# Designing a minibinder against the molybdopterin synthase sulfur carrier subunit

The target was the molybdopterin synthase sulfur carrier subunit from Betaproteobacteria.

Target sequence: MHIQVKFFASLREKLGVSQMSLDLPHEVKTIGDLRLELAKYSPGWDEIFAPQQNMRAAQHQVMVESTTLLEDGAEIAFFPPVTGG

Starting binder sequence: MKKKEARQELENFAAKAIIKLWDDVKSIEEIKDFIKEFLEQIPPFVEPFKGLNSLYKELAERSEKIDDGDDLEELKDELEEIIMRFFDIADENQ

The two are predicted to dock like this:
């Protein structure tokens, strides 16, 4: 499965990248599975993508939940948790 | 419309705008068009959300102060931060 992942707002700064192209193992099926793969990608990303982080995701510009299935060729956007409240 | 669905639509609106800002807007002139289109496309059922009027005003006022000498990426960062507050509003009105 091949996807494009984009990172916005403070995630862009924290990760040091704005987007990635990924080839995912067939075991990775959901947004939540994708977050676990991203957590392994680089030192420090495990804390950023940790399940307790209330991170928002969109697939093809529609907000989705962690249980939503990934689509092959999808564009996935991640937004940081809201900290103003 | 149920409150959960209204929050989802506000979040979708914000997400689409942020993605479009970074993908499609390539000049200072296009920033002004982006803000105009953003303000015109606000879903009608979200008008009573607390805090939205001040965000609309902030975006409109920022648009009026845009100068051709401004840095495009700094403007995008600024607009993105303002639009990210729509997620705060969605959370506060649940």
């Amino acid at each position: 499965m091949h996807i494009q992942v984009k990172f916005f707002a403070s995630l862009r700064e924290k990760l040091g990248v704005s987007q990635m192209s990924l080839d995912l193992p067939h075991e990775v099926k959901t947004i939540g599975d994708l977050r676990l793969e991203l957590a392994k990608y680089s030192p420090g990303w495990d804390e950023i993508f940790a399940p307790q982080q209330n991170m928002r995701a969109a697939q093809h510009q529609v907000m989705v939940e962690s249980t939503t299935l990934l689509e092959d060729g999808a564009e996935i956007a991640f937004f940081p948790p809201v900290t103003g409240g | 419309m149920k409150k959960k669905e209204a929050r989802q639509e506000l979040e979708n609106f914000a997400a689409k705008a942020i993605i479009k800002l970074w993908d499609d807007v390539k000049s200072i002139e296009e920033i002004k068009d982006f803000i105009k289109e953003f303000l015109e496309q606000i879903p009608p059922f979200v008008e009573p959300f607390k805090g939205l009027n001040s965000l609309y005003k902030e975006l409109a006022e920022r648009s009026e102060k845009i100068d051709d000498g401004d840095d495009l990426e700094e403007l995008k960062d600024e607009l993105e931060e303002i639009i990210m507050r729509f997620f705060d509003i969605a959370d506060e009105n649940q």

Nothing here was measured: all structures and effects on binding are a model's predictions.

## Mutant 1: Lys76 to Met, Asp91 to Ala

Changing the binder's Lys76 to Met and Asp91 to Ala left the modelled interface essentially unchanged, so the starting design remained the parent, the best design so far. Both positions lay in helix 4, where residue 76 made no lasting target contact in either form. Ala91 gave up a salt bridge to the target's Arg56 and only grazed it, suggesting that this charge pair was dispensable.

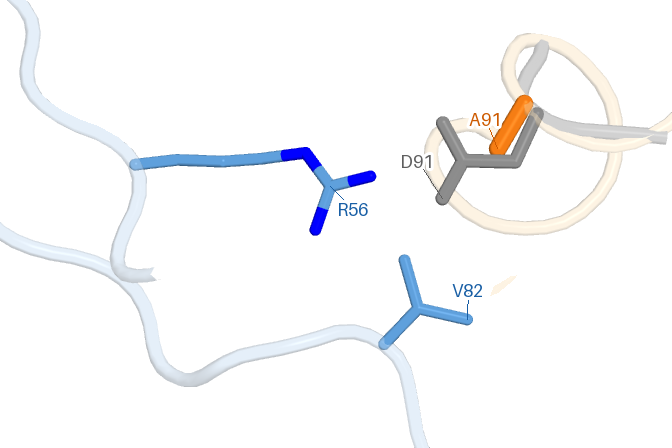
Asp91 to Ala near Arg56 and Val82, with the old side chain gray, the new one orange and target residues blue. These views use one predicted model apiece and draw its polar contacts as dashes; the discussion ignores those that don't recur across predictions.

## Mutant 2: Ala15 to Leu, Met84 to Phe

With Ala15 to Leu in helix 1 and Met84 to Phe in helix 4, the modelled interface deteriorated sharply, and the parent was kept. Leu15 still met the target's Met63 and Phe79, while Phe84 retained Phe79 and Pro80 but lost Ala9. Elsewhere, the binder's Asn12 lost its hydrogen bond to the target's Met63 backbone, and binder Phe87 left Phe79. Either larger side chain may have crowded a close fit.

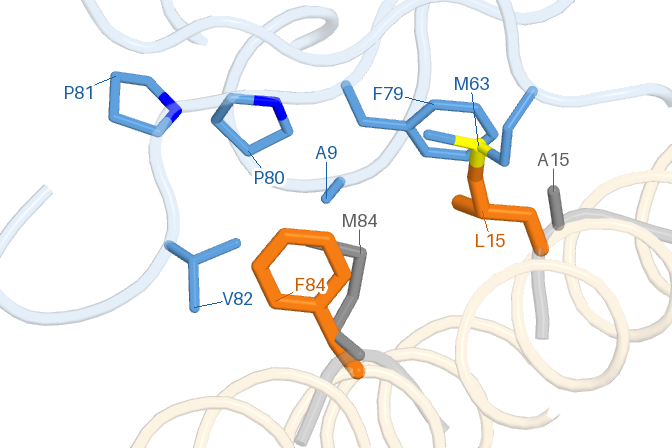
Met84 to Phe and Ala15 to Leu, with the target's Ala9, Met63, Phe79 and Pro80.

## Mutant 3: Ala15 to Leu, Ile19 to Arg

Pairing Ala15 to Leu with Ile19 to Arg also made the modelled interface deteriorate severely, and both were discarded. Ile19, in helix 1, had nestled among the target's Phe8, Gln61, Ala77 and Phe79; arginine reached only Gln61. Leu15 traded the target's Met63 for Ala58 and Gln61, and binder Lys16 lost Gln61. A charged group probably suited this largely nonpolar patch poorly, although the leucine could have shared the blame.

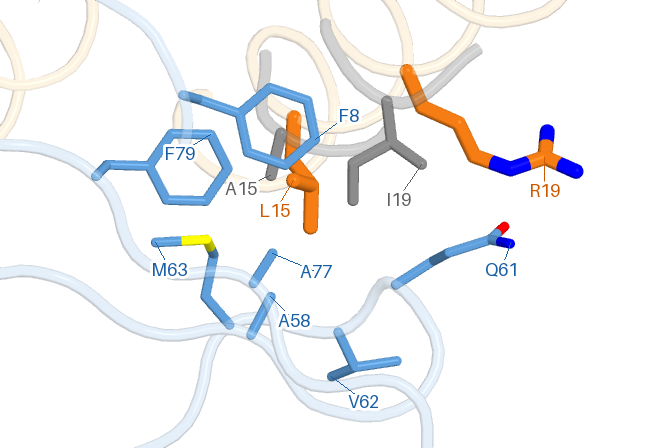
Ile19 to Arg and Ala15 to Leu among the target's Phe8, Ala58, Gln61, Met63, Ala77 and Phe79.

## Mutant 4: Met84 to Ile, Phe87 to Leu

The helix 4 edits Met84 to Ile and Phe87 to Leu made little difference to the modelled interface and were not adopted. Ile84 kept only the target's Pro80, and Leu87 held Arg56 and Phe79 while releasing Met63 and Val82. Meanwhile, binder Asp88 replaced Glu11 in a salt bridge with Arg56, and Glu11 settled against Met63. These shifts may have offset the lost packing.

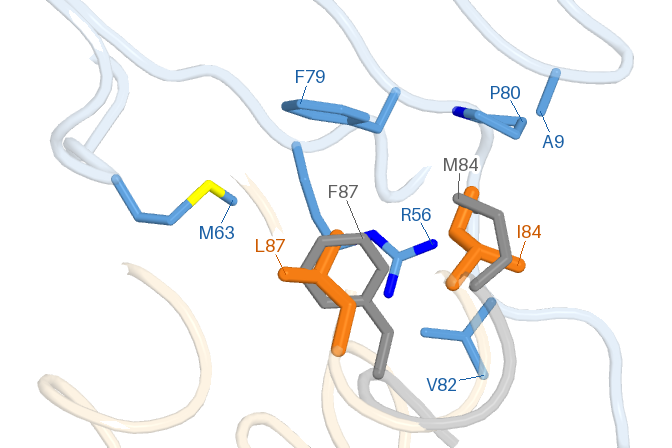
Phe87 to Leu and Met84 to Ile beside the target's Arg56, Met63, Phe79, Pro80 and Val82.

## Mutant 5: Ile19 to Glu, Trp22 to Glu

After Ile19 to Glu and Trp22 to Glu in helix 1, the modelled interface deteriorated, so the parent stood. Glu19 kept only the target's Phe8 as a packing partner and brought negative charge near its Glu75. Trp22 had rested against the target's Phe8 and Arg12; Glu22 still touched Phe8 and formed a salt bridge with Arg12. That bridge apparently could not repay the repulsion and lost nonpolar surface.

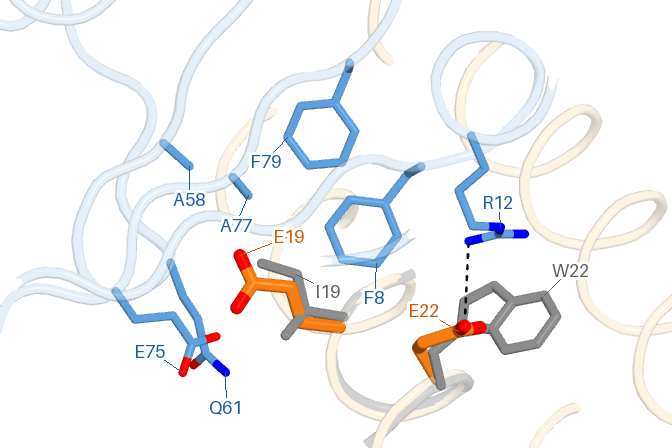
Ile19 to Glu and Trp22 to Glu near the target's Phe8, Arg12, Glu75 and Phe79.

## Mutant 6: Ile19 to Met, Glu80 to Arg

Ile19 to Met together with Glu80 to Arg caused a large deterioration of the modelled interface and was rejected. Met19 kept most of the isoleucine's partners, exchanging the target's Phe79 for Glu75. In helix 4, Glu80 had hydrogen bonded to the target's Ala9 backbone and formed a salt bridge with its Arg12. Arg80 lost both and put positive charge beside Arg12, making it the likelier cause, though it was not tested alone.

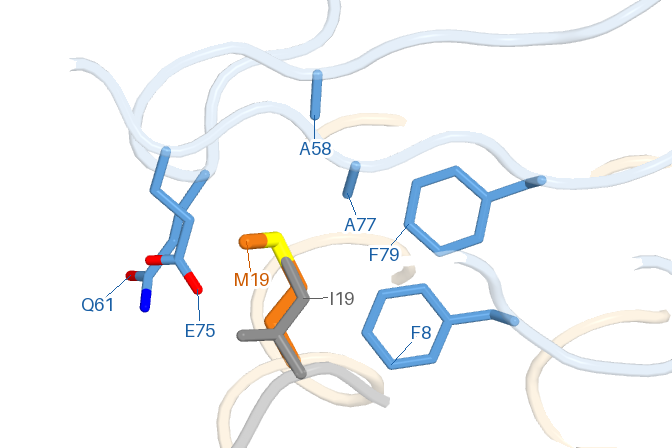
Ile19 to Met with the target's Phe8, Gln61, Glu75, Ala77 and Phe79.

## Mutant 7: Glu11 to Leu, Leu75 to Ala

With the binder's Glu11 to Leu and Leu75 to Ala, the modelled interface improved, and this mutant became the parent. Position 11, in helix 1, exchanged a salt bridge to the target's Arg56 for contact with its Met63. Covering a methionine with a nonpolar side chain may be worth more than a charge pair that competes with water. Residue 75, in helix 4, had no persistent target contact, but an indirect contribution remained possible.

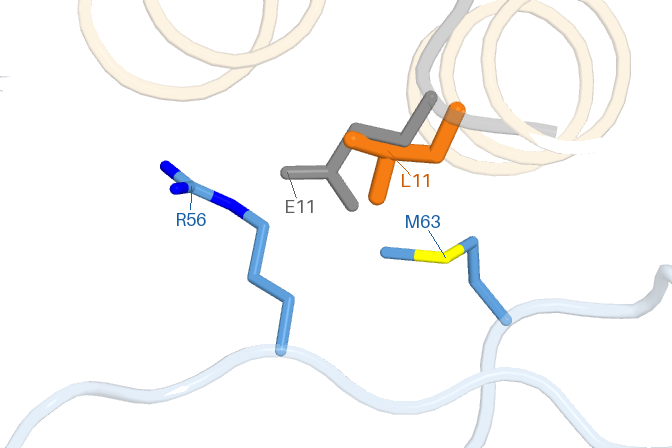
Glu11 to Leu beside the target's Arg56 and Met63.

## Mutant 8: Ile19 to Val, Leu79 to Val

The modelled interface held steady under the binder edits Ile19 to Val and Leu79 to Val, and neither was carried forward. Val19 lost the target's Ala77 but kept Phe8 and Gln61, while binder residue 79, in helix 4, stayed off the interface. Valine is branched and nonpolar like isoleucine, which probably explained the tolerance.

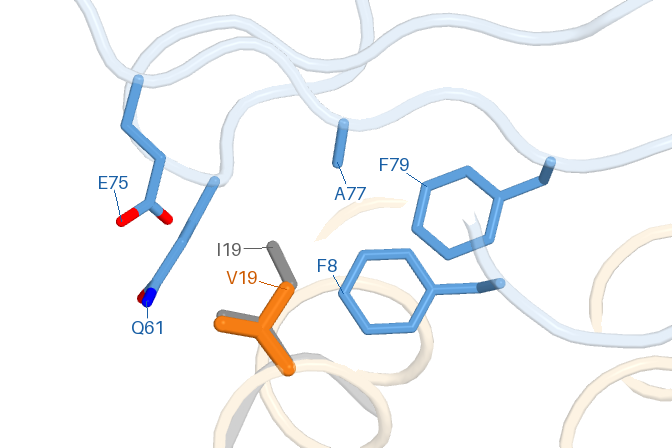
Ile19 to Val near the target's Phe8, Gln61, Ala77 and Phe79.

## Mutant 9: Phe13 to Leu, Phe87 to Ile

Phe13 to Leu and Phe87 to Ile improved the modelled interface, and both joined the parent. Residue 13, in helix 1, had no sustained target contact before or after. Phe87 had touched the target's Arg56, Met63 and Phe79, whereas Ile87 touched only Met63. The contacts did not explain the gain; either edit might have helped the binder's helices settle together.

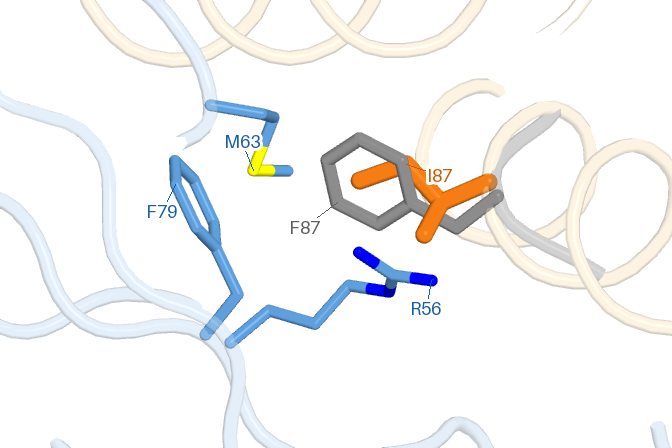
Phe87 to Ile with the target's Arg56, Met63 and Phe79.

## Mutant 10: Leu11 to Glu, Lys16 to Tyr

When Leu11 to Glu was combined with Lys16 to Tyr, the modelled interface deteriorated markedly, and the pair was dropped. In this parent, Leu11 lay against the target's Arg56 and Met63. Glu11 restored the salt bridge and still touched Met63, while Tyr16, also in helix 1, met the target's Gln61 as lysine had. The result agreed with a preference for leucine at position 11, but the bulky tyrosine could also have been costly.

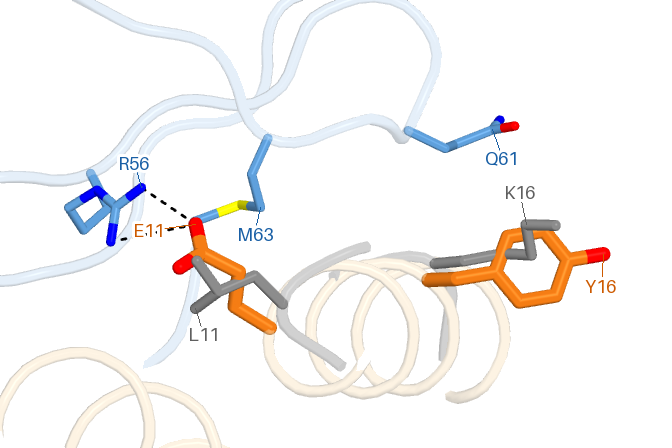
Leu11 to Glu and Lys16 to Tyr near the target's Arg56, Gln61 and Met63.

## Mutant 11: Ala15 to Val, Glu80 to Asp

Ala15 to Val and Glu80 to Asp brought a steep deterioration of the modelled interface, leaving the parent in place. Val15 added the target's Gln61 to its neighbours, but binder Gln8 lost its hydrogen bond to the Met63 backbone, and binder Ile87 lost Met63 too. Asp80 still touched the target's Ala9, yet lacked the backbone hydrogen bond and the Arg12 salt bridge. Valine was plausibly too wide, aspartate too short, or both.

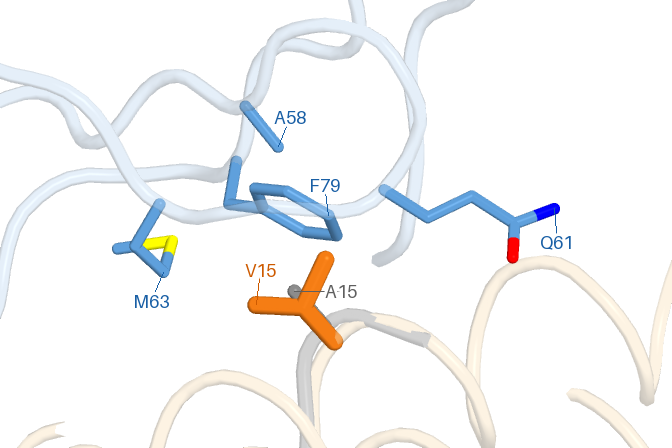
Ala15 to Val among the target's Ala58, Gln61, Met63 and Phe79.

## Mutant 12: Lys20 to Met, Glu92 to His

No appreciable change in the modelled interface followed Lys20 to Met and Glu92 to His, so the parent was retained. Residue 20, in helix 1, merely brushed the target's Gln61 in either form, and residue 92, in helix 4, made no lasting target contact. Charge at these peripheral positions seemed to matter little.

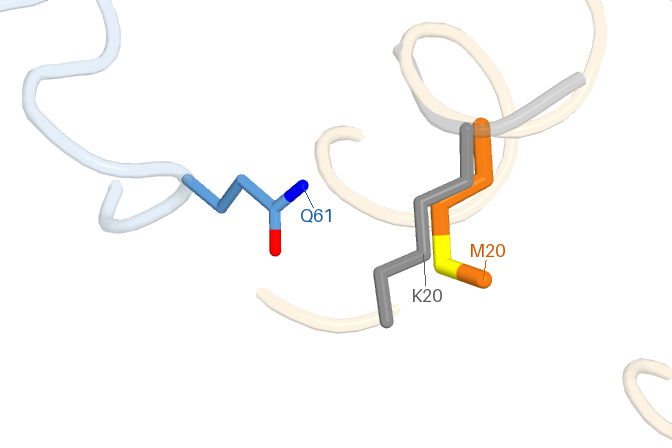
Lys20 to Met near the target's Gln61.

## Mutant 13: Ile19 to Asn, Glu92 to Asn

Ile19 to Asn with Glu92 to Asn made the modelled interface deteriorate, and neither edit was kept. Asn19 gained a hydrogen bond to the target's Lys6 and still met Gln61, but abandoned Phe8, Ala77 and Phe79. Since residue 92 remained off the interface, lost nonpolar packing at position 19 was the more plausible cause.

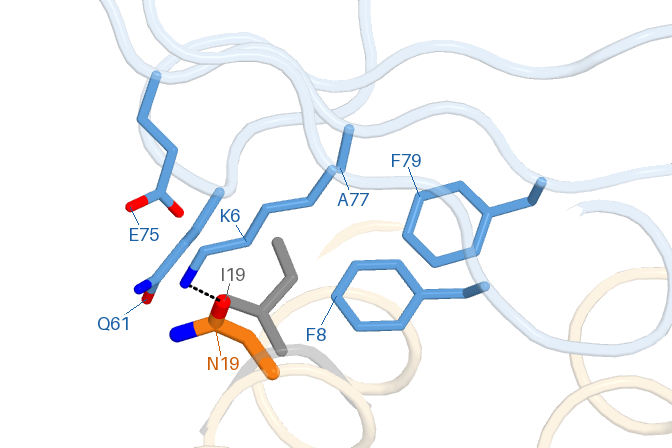
Ile19 to Asn with the target's Lys6, Phe8, Gln61, Ala77 and Phe79.

## Mutant 14: Asn53 to Glu, Asp88 to Glu

Asn53 to Glu and Asp88 to Glu left the modelled interface much as it was, and the parent stayed. Residue 53, in helix 3, had no regular target partner. In helix 4, Glu88 leaned against the target's Val82 just as aspartate had, suggesting room there for a longer acid but no benefit.

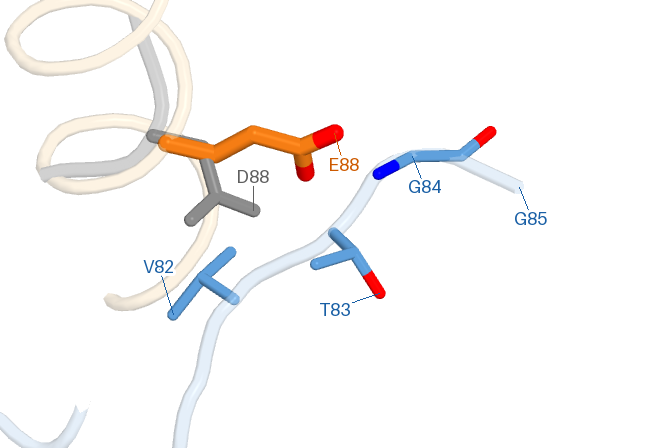
Asp88 to Glu beside the target's Val82, Thr83, Gly84 and Gly85.

## Mutant 15: Ile19 to Pro, Asp91 to Phe

Under Ile19 to Pro and Asp91 to Phe, the modelled interface deteriorated greatly, and the mutant was set aside. Pro19 retained only the target's Phe8 and, lacking a backbone NH, may have distorted helix 1. Phe91 lay against the target's Arg56 in place of the salt bridge. Losing that bridge had been tolerated in mutant 1, which pointed toward the proline without clearing the phenylalanine.

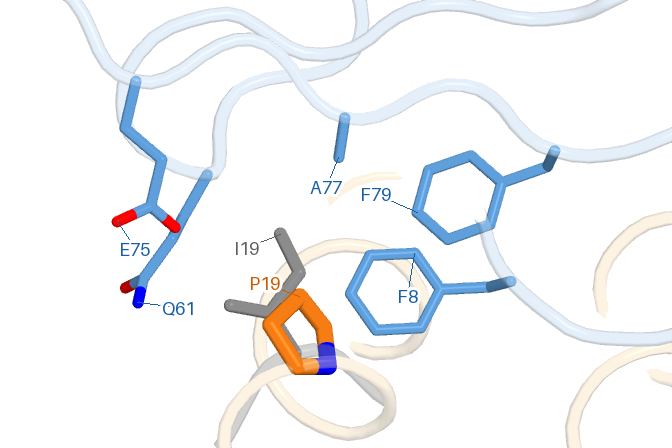
Ile19 to Pro near the target's Phe8, Gln61, Ala77 and Phe79.

## Mutant 16: Leu11 to Ile, Ala15 to Glu

Leu11 to Ile and Ala15 to Glu made the modelled interface deteriorate drastically, and the parent was kept. The binder could not be placed reliably, so its new contacts were unknown. Ala15 had sat against the target's Met63 and Phe79, where a larger, charged residue would probably fit badly. The altered branching at position 11 might also have disturbed its contact with the target's Arg56 and Met63.

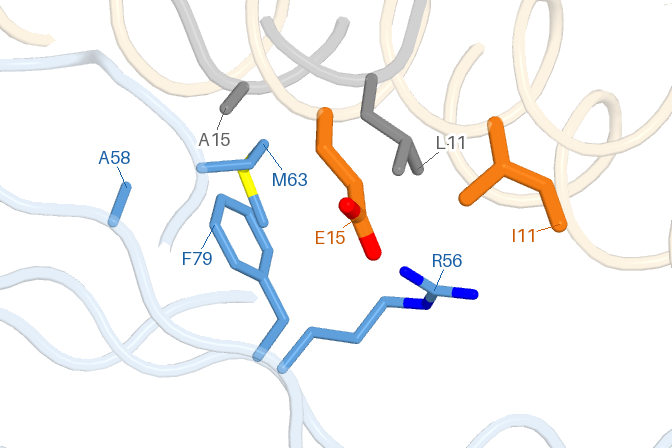
Ala15 to Glu and Leu11 to Ile in an uncertain placement near the target's Arg56, Met63 and Phe79.

## What this target wants from a binder

The best design was mutant 9, whose interface was predicted with confidence. It carried Glu11 to Leu, Phe13 to Leu, Leu75 to Ala and Phe87 to Ile.

Final binder sequence: MKKKEARQELLNLAAKAIIKLWDDVKSIEEIKDFIKEFLEQIPPFVEPFKGLNSLYKELAERSEKIDDGDDLEEAKDELEEIIMRFIDIADENQ

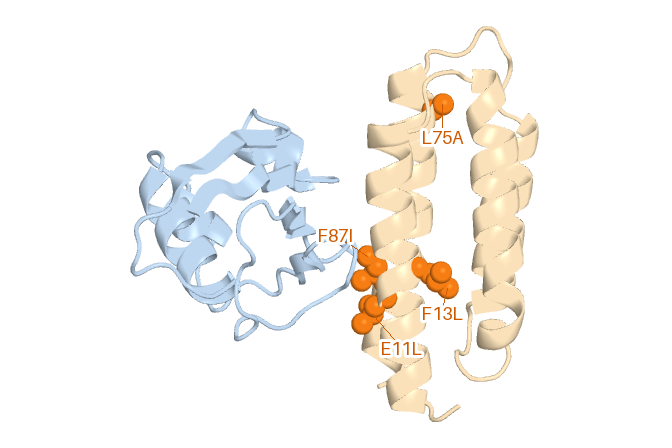
The final complex, with the target pale blue, the binder pale orange and side chains that differ from the start as orange spheres.

The predictions favored nonpolar side chains from helices 1 and 4 covering the target's Phe8, Met63 and Phe79. On the binder, that meant leucine at 11, alanine at 15 and isoleucine or valine at 19, supported by Ile18, Trp22, Met84 and Ile87. Positions 84 and 87 tolerated some aliphatic substitutions. Because edits came in pairs, these individual preferences remained inferences.

Around that patch, the predictions favored keeping binder Glu80, which reached both the target's Ala9 backbone and Arg12, and the hydrogen bonds from binder Gln8 and Asn12 to the target's Met63 backbone. Salt bridges to the target's Arg56 appeared optional. The edits to avoid, as modelled, were anything larger than alanine at binder position 15, a polar residue, charge or proline at 19, and a shorter acid or positive charge at 80.